# Reshaping an antibody interface against a MoaD/ThiS family protein

A phenylalanine on one strand of the target offers its ring to the antibody's light chain, while a nearby loop presents a pair of arginines to the heavy chain. The target is a MoaD/ThiS family protein from Actinomycetes, and the binder is an antibody Fv. All structures and binding effects here are computed, not measured.

Target: MSKTVLMRYFAGIADTAGISQETVELSPDATVADLANTLSALHGEQFRLNLAVCALISSGRRLQDDDPLLDGAEIDALPPFAGG

Starting design: VH: DVQLQESGPSLVKPSQTLSLTCSVTGDSIEDGVWSWIRKFPGNRLEYMGYVLGEVYKYYNPSLKSRISITRDTSKNQYYLDLNSVTTEDTATYYCANYHLSYWGQGTLVTVSA VL: DIVLTQSPATLSVTPGNSVSLSCRASQSVDKFLHWYQQKSHESPRLLIKFASELMSGIPSRFSGSGSGTDFTLSINSVETEDFGMYFCQQDQKEPWTFGGGTKLEIK

Predicted complex (target, then binder):
């Protein structure tokens, strides 16, 4: 049984992904780190580097790498302020 | 339930710094995204910026070097400092969470000589 | 900056009738468009996030649609409690911006 999350990409990370949102299918025991790896494989190295500095937010809280993912979770990738 | 409450002066003189506090109850501010928004006379809203953790901040470029948003997790508060105010900074100031689903009640700040 | 243009500026309606409020973006914001209600002496209240996702506790007579540059907030069978200001807001690209608002008032 798989689970699905909805990714939303804000600002410049959307440009790197080439899309502003997408659903991603994951194994039932996937963590946030597994999600990040899956997205990096889909979108390539520049995306991986940019995603690595984003905050991943779900339900108003920043996620940690080893956090489990809930089926149907909505996750926002929020890049850091680049200083102007 | 999460509650936000603004506090600070209601009157500030031109060229001074406007300083406001948002007190958050019902959740820790440590992992959240915490915003400041203002509403000018005439119903114009402006998103001022946010803070997330120690590193992630966003400031509206129109406010640029004048704005600072900081936090104190031990008090579960976050703050707005807006430097060098003019009468055009007269507005109702709101604190709010990410996605702007929880808002404070708002505080009117008048900038007047 | 992405400009959000709301129309009409004022919309007069008899309770029981249905209305649609428009928000147009100067460039695509995909689905990153949110709708707020603000009644006199109250803080804004988030009604709909991401164009069409109705927030918990908001009556089902509210709905949102659109993507890209053209967005609509619909209110079926307006009730007297619905009168007030309505704002759209985008957070796809910085600076995050609000529309100028539509005042919904009794006819």
């Amino acid at each position: 049984m798989s689970k699905t999350v909805l990714m939303r990409y804000f600002a410049g990370i959307a440009d790197t992904a080439g899309i502003s949102q997408e659903t991603v299918e994951l194994s039932p025991d996937a963590t946030v780190a597994d999600l990040a790896n899956t997205l990096s494989a889909l979108h390539g190295e520049q995306f991986r580097l940019n995603l690595a500095v984003c905050a991943l937010i779900s339900s108003g809280r920043r996620l940690q790498d080893d956090d489990p993912l809930l089926d149907g979770a909505e996750i926002d990738a929020l890049p850091p302020f680049a200083g102007g | 339930d999460v509650q936000l409450q603004e506090s600070g002066p209601s009157l500030v003189k031109p060229s001074q710094t406007l300083s406001l506090t948002c007190s958050v109850t019902g959740d820790s501010i440590e992992d959240g995204v915490w915003s400041w928004i203002r509403k000018f006379p005439g119903n114009r809203l402006e998103y001022m910026g946010y803070v997330l953790g120690e590193v992630y901040k966003y400031y509206n470029p129109s406010l640029k070097s004048r704005i600072s948003i900081t936090r104190d997790t031990s008090k579960n508060q976050y703050y707005l400092d807006l430097n060098s105010v003019t009468t055009e900074d007269t507005a109702t100031y709101y604190c709010a969470n990410y996605h702007l689903s929880y808002w404070g009640q708002g505080t009117l700040v008048t900038v007047s000589a | 900056d992405i400009v959000l243009t709301q129309s009409p500026a004022t919309l007069s309606v008899t309770p029981g009738n249905s209305v649609s409020l428009s928000c147009r973006a100067s460039q695509s914001v995909d689905k990153f468009l949110h709708w707020y209600q603000q009644k006199s002496h109250e803080s804004p209240r988030l009604l709909i996030k991401f164009a069409s996702e109705l927030m918990s506790g908001i009556p089902s007579r509210f709905s949102g649609s659109g993507s890209g540059t053209d967005f609509t907030l619909s209110i079926n069978s307006v009730e007297t409690e619905d009168f007030g200001m309505y704002f759209c807001q985008q957070d796809q690209k910085e600076p995050w911006t609000f529309g100028g608002g539509t005042k919904l008032e009794i006819k």

Numbering runs sequentially along each chain, without an antibody numbering scheme. Each round is compared with the baseline, the best design up to that point.

## Round 1: heavy-chain Y98->G / light-chain K49->G

Heavy-chain Y98 lies against target I57 and D76 and hydrogen-bonds to D76, while light-chain K49 forms a salt bridge with target E74. Introducing both glycines sharply lowers predicted affinity.

No reliable pose emerges. Stripping away packing and polar contacts plausibly explains the loss, but the two replacements cannot be judged separately.

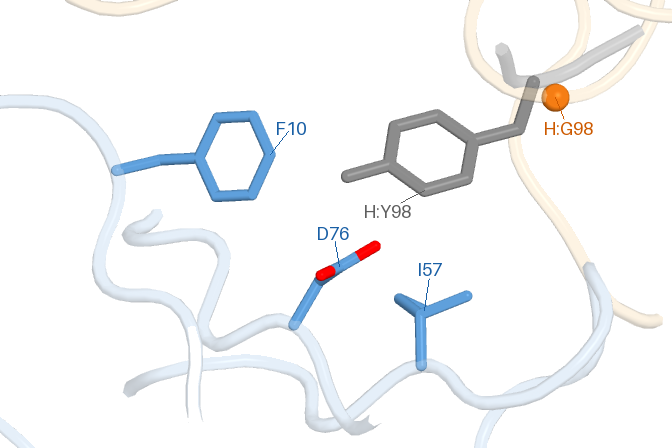
Heavy-chain Y98->G, laid onto the earlier pose, with the old side chain gray, the new residue orange and target F10, I57 and D76 blue. The close-ups each come from a single predicted structure, whose polar contacts are dashed; some don't hold up in repeat predictions, and the text doesn't count them.

## Round 2: heavy-chain Y56->K / light-chain D30->T

Heavy-chain Y56, in CDR-H2, nestles among target V53, C54, A55, R62, P79 and P80 and hydrogen-bonds to the V53 backbone. Light-chain D30 hydrogen-bonds to target S20. Modelled binding is severely impaired.

Again the complex cannot be placed with confidence. Lysine probably suits a largely nonpolar patch beside an arginine poorly, although the threonine may contribute.

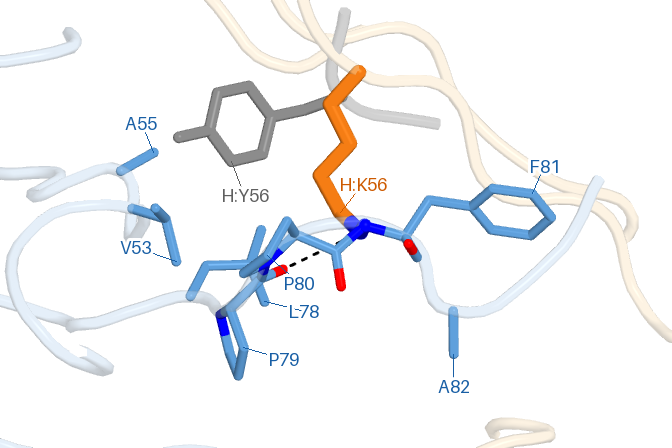
Heavy-chain Y56->K with target V53, A55 and L78 through A82.

## Round 3: heavy-chain G32->A / light-chain W96->F

Heavy-chain G32, in CDR-H1, only grazes target G60, and light-chain W96, in CDR-L3, rests on target L78. In this variant, predicted recognition of the target is far better, and both replacements enter the baseline.

The pose shifts, bringing the alanine against target R61 and the phenylalanine against target F10. Backbone hydrogen bonds now join heavy-chain V33 to target G60 and heavy-chain V55 to target F81. Heavy-chain K57 takes over from Y58 against that same F81, while heavy-chain H99 loses its bond to target D76. Better overall seating probably explains the gain, which belongs to the pair.

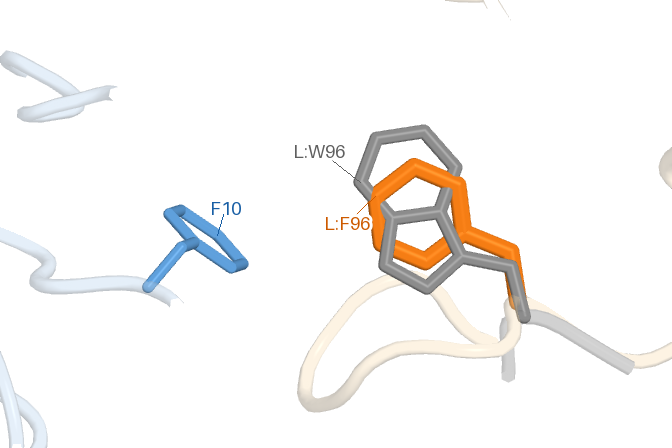
Light-chain W96->F beside target F10, with the old binder laid onto the new pose.

## Round 4: light-chain D91->S

In the new baseline, light-chain D91 holds target R8 through a salt bridge and a backbone hydrogen bond. The serine variant is expected to be a much worse binder.

Serine loses both interactions and merely brushes target F10, suggesting that R8 needs an acidic partner here.

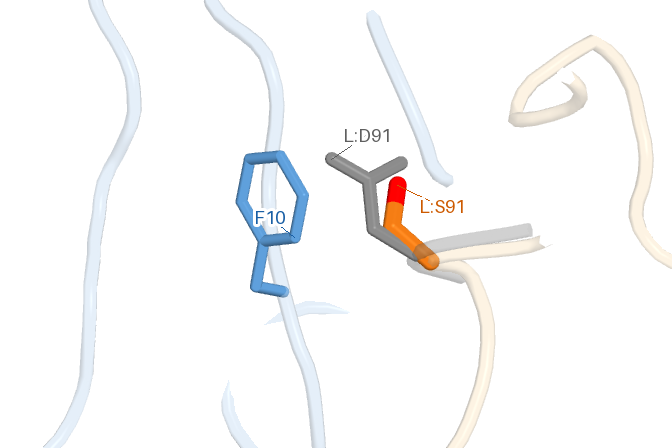
Light-chain D91->S near target F10, with the old binder laid onto the new pose.

## Round 5: heavy-chain S28->W

Heavy-chain S28, in CDR-H1, makes a backbone hydrogen bond to target R61. Introducing tryptophan lowers predicted affinity.

The bond survives, but the large ring finds no packing of its own. Elsewhere, heavy-chain L52 gains contact with target I57, and light-chain E53 comes near target E74. Repulsion between those acids may contribute to the loss.

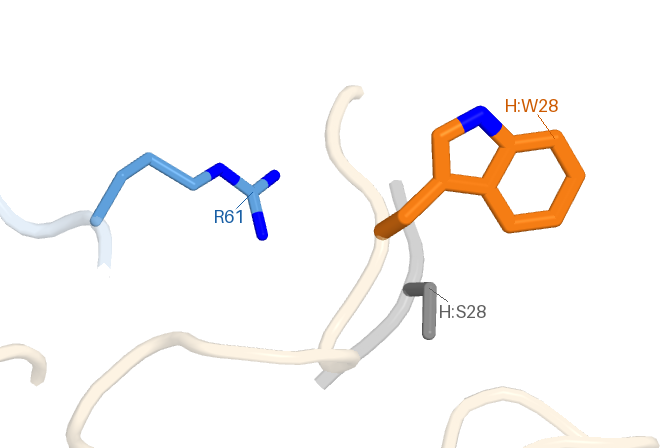
Heavy-chain S28->W beside target R61.

## Round 6: heavy-chain Y56->Q

Heavy-chain Y56 still fills its patch and in this baseline also hydrogen-bonds to target R62. With glutamine, modelled binding is impaired.

Glutamine bonds to the backbone of target L78 and P79 but packs only against P80. The pose shifts, and heavy-chain V33 loses its hold on target I57 and G60. New polar contacts apparently cannot replace the ring's broad surface.

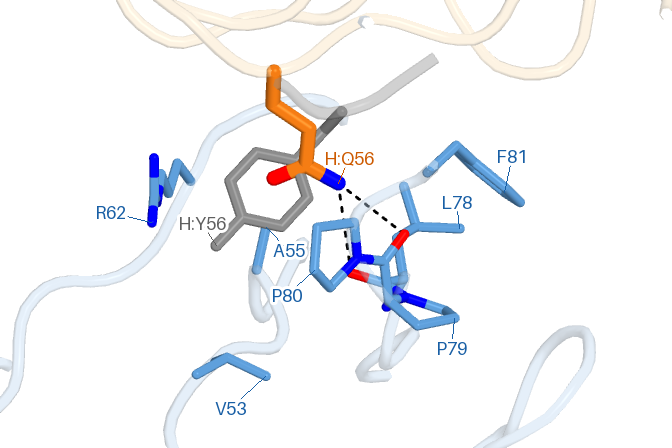
Heavy-chain Y56->Q with target V53, A55, R62 and L78 through F81.

## Round 7: heavy-chain Y56->V

Valine replaces the same tyrosine, which spans target V53, R62 and P80. Predicted recognition is far poorer.

Valine makes no lasting contact, and the shifted pose loses the backbone bonds to target G60 and F81. Hydrophobicity alone seems insufficient when the side chain is too short to reach.

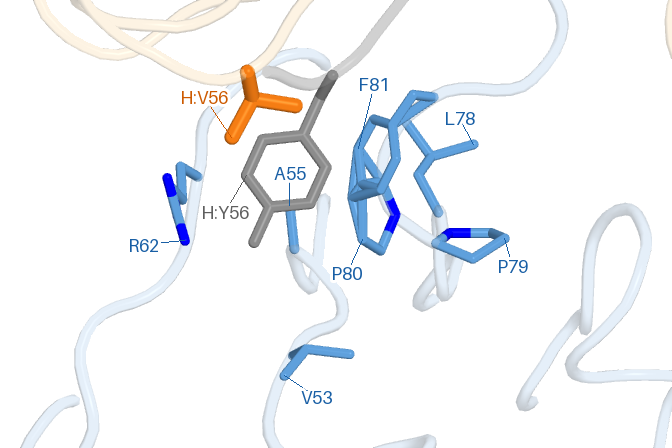
Heavy-chain Y56->V with target V53, A55, R62 and L78 through F81.

## Round 8: heavy-chain D31->E / light-chain D91->W

Heavy-chain D31 pairs backbone to backbone with target R62, and light-chain D91 forms the salt bridge to target R8. This variant is expected to be a worse binder.

Both positions keep their backbone hydrogen bonds, but tryptophan cannot supply the salt bridge. That is the likelier cause, given round 4, though the glutamate is not tested alone.

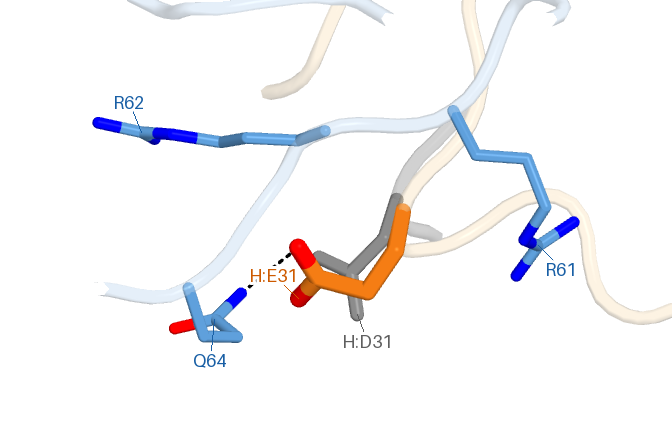
Heavy-chain D31->E with target R61, R62 and Q64.

## Round 9: heavy-chain D31->L / light-chain D30->E

Heavy-chain D31 bonds to the backbone of target R62, while light-chain D30 now hydrogen-bonds to target Q21. Introducing this pair greatly lowers predicted affinity.

Both bonds persist, and the glutamate adds packing against Q21, but heavy-chain A32 loses contact with target R61. These modest changes do not readily explain so large a drop.

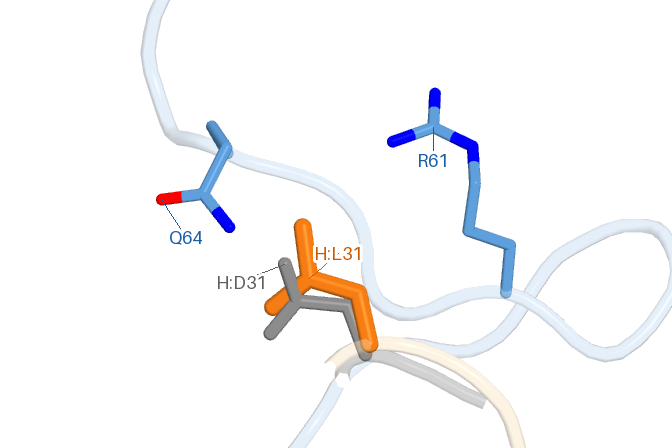
Heavy-chain D31->L with target R61 and Q64.

## Round 10: heavy-chain G53->D

Heavy-chain G53, in CDR-H2, has no consistent contact with the target. With aspartate, modelled binding improves, and the replacement joins the baseline.

The aspartate only skims target R62. Light-chain Q92 gains a hydrogen bond to target S20, while heavy-chain Y56 loses its bond to R62. Negative charge near the arginine loop may help, even without a salt bridge.

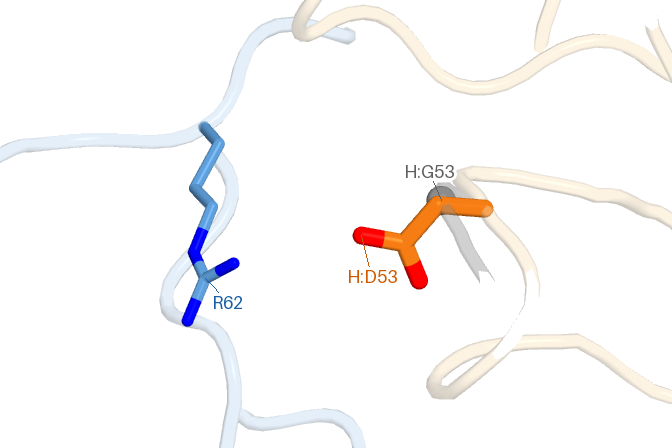
Heavy-chain G53->D beside target R62.

## Round 11: light-chain K31->Y

Light-chain K31, in CDR-L1, makes only glancing contact with target L6. In the tyrosine variant, predicted recognition is much poorer.

The ring finds no stable partner. Losing a positive charge could matter, but the contacts leave the size of the effect unexplained.

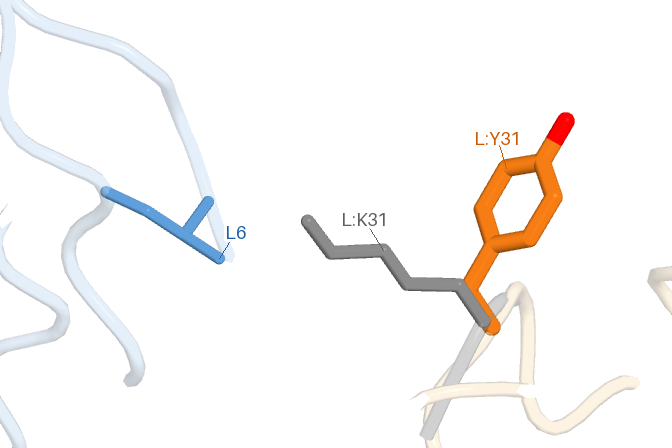
Light-chain K31->Y near target L6.

## Round 12: heavy-chain K57->I

Heavy-chain K57 leans on target F81. Isoleucine is predicted to be a roughly neutral change, and the baseline keeps lysine.

Isoleucine meets the same ring, so this contact probably depends on aliphatic surface, which both residues offer, more than on charge.

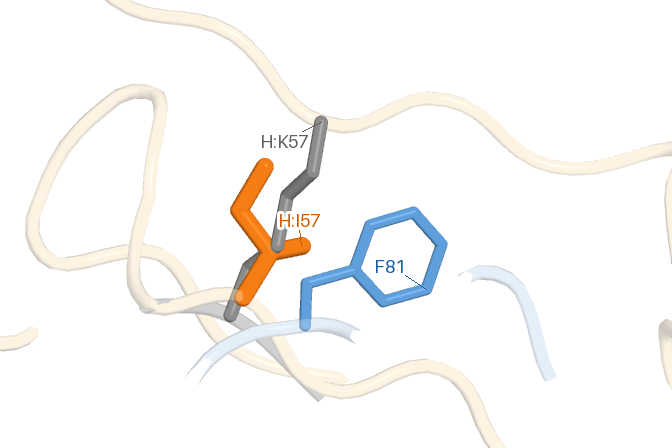
Heavy-chain K57->I beside target F81.

## Round 13: light-chain K31->R / light-chain D91->S

Light-chain K31 grazes target L6, and light-chain D91 pairs with target R8. Introducing both replacements lowers predicted affinity.

Arginine gains a salt bridge to target E74, although light-chain E53 also approaches that acid. Serine keeps the backbone bond to R8 but loses the charge pairing. The new bridge apparently does not make up for the old one.

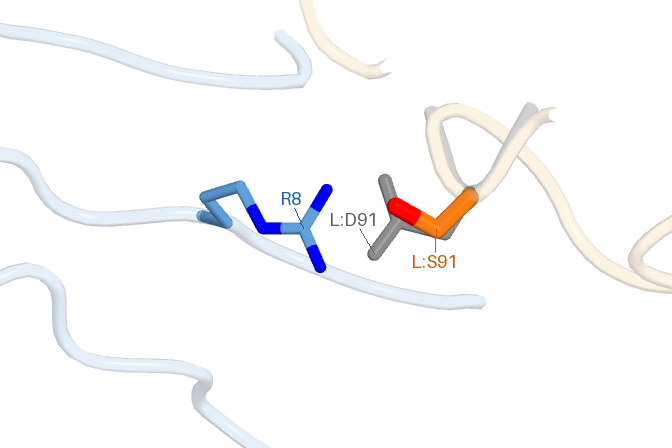
Light-chain D91->S beside target R8.

## Round 14: heavy-chain Y56->R / light-chain E94->I

Heavy-chain Y56 covers the patch around target A55 and P79, and light-chain E94 lies against target F10. Modelled binding is impaired.

Arginine keeps the bond to the target V53 backbone but packs only against C54 and A55. It also puts positive charge near target R62, which now forms a salt bridge with heavy-chain D53. Isoleucine scarcely reaches target F10 and A11. Reduced packing at either site, or the repulsion, could be responsible.

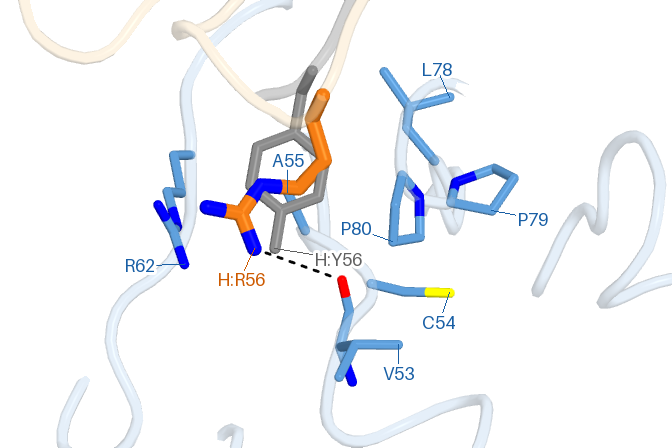
Heavy-chain Y56->R with target V53 through A55, R62 and L78 through P80.

## Round 15: heavy-chain Y56->W

Tryptophan replaces the tyrosine lying between target V53, R62 and the two prolines. Predicted recognition is essentially intact, and tyrosine stays in the baseline.

The indole retains most of the packing, and the residue hydrogen-bonds to the backbone of target V53 and L78. Heavy-chain S28 loses its bond to target R61. A broad aromatic side chain that can donate a hydrogen bond seems to be what this patch accepts.

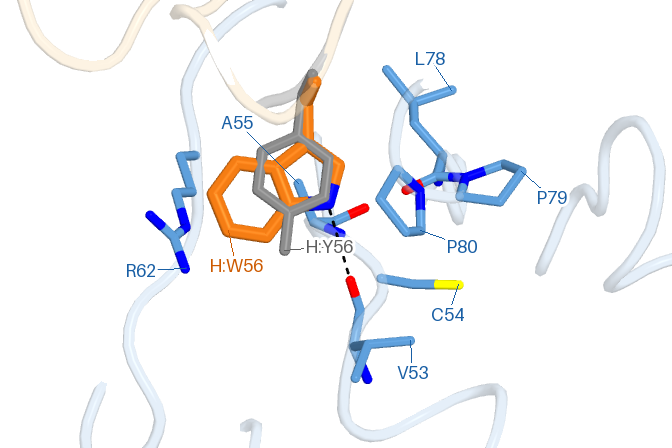
Heavy-chain Y56->W with target V53 through A55, R62 and L78 through P80.

## Round 16: heavy-chain L52->I

Heavy-chain L52, in CDR-H2, rests against target R62. The isoleucine variant is expected to be a far worse binder.

Isoleucine only brushes target A55, I57 and L78. Heavy-chain Y50, V55 and Y56 lose packing against target L78, P80 and P79 respectively, despite new polar contacts to target R62 and D76. Branching closer to the backbone may disturb the fit of the whole loop.

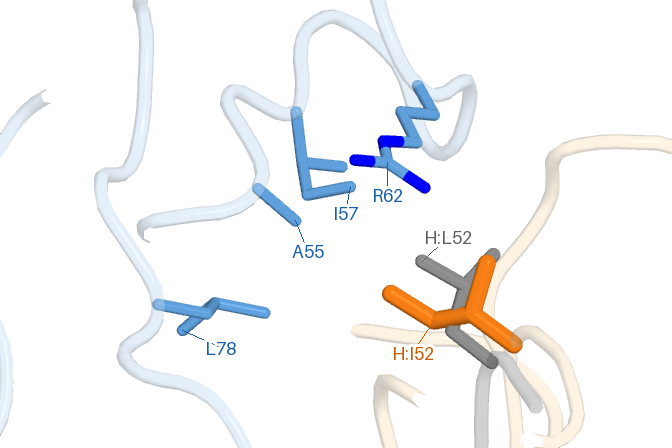
Heavy-chain L52->I with target A55, I57, R62 and L78.

## The resulting design

The best design carries heavy-chain G32->A / heavy-chain G53->D / light-chain W96->F. It is predicted to bind far better than the start, with a confidently modelled interface.

Final design: VH: DVQLQESGPSLVKPSQTLSLTCSVTGDSIEDAVWSWIRKFPGNRLEYMGYVLDEVYKYYNPSLKSRISITRDTSKNQYYLDLNSVTTEDTATYYCANYHLSYWGQGTLVTVSA VL: DIVLTQSPATLSVTPGNSVSLSCRASQSVDKFLHWYQQKSHESPRLLIKFASELMSGIPSRFSGSGSGTDFTLSINSVETEDFGMYFCQQDQKEPFTFGGGTKLEIK

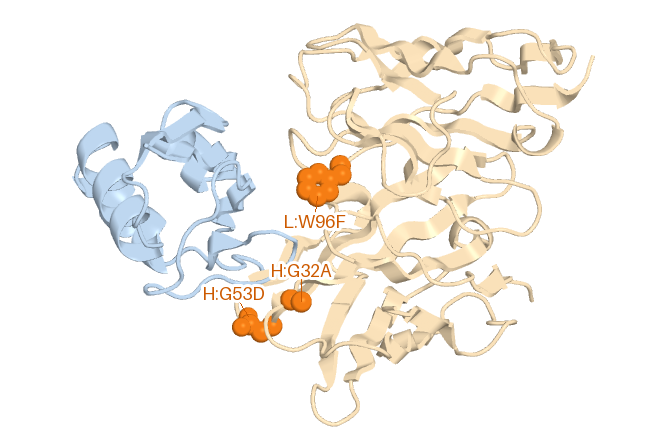
The whole final complex, with the target pale blue, the binder pale orange and side chains that differ from the start as orange spheres.

## What this target wants from a binder

The predictions favor a large hydrogen-bonding aromatic, tyrosine or tryptophan, at heavy-chain 56, with leucine at heavy-chain 52. Against target F81, heavy-chain 57 can be lysine or isoleucine. The target's G60 to R62 loop is held largely through backbone hydrogen bonds with CDR-H1, with acidic residues alongside: heavy-chain D27 pairs with R61, and heavy-chain D53 lies near R62.

On the light chain, the predictions favor aspartate at 91 for target R8, and phenylalanine at 96 against target F10 when combined with heavy-chain A32. Light-chain K31 is worth retaining despite its sparse contacts, as are heavy-chain Y98 and light-chain K49, though those two are tested only together and in the starting design.

The predictions argue against short or nonaromatic side chains at heavy-chain 56, isoleucine at heavy-chain 52, loss of the acid at light-chain 91, and bulky rings with nothing to lie against, as at heavy-chain 28 and light-chain 31.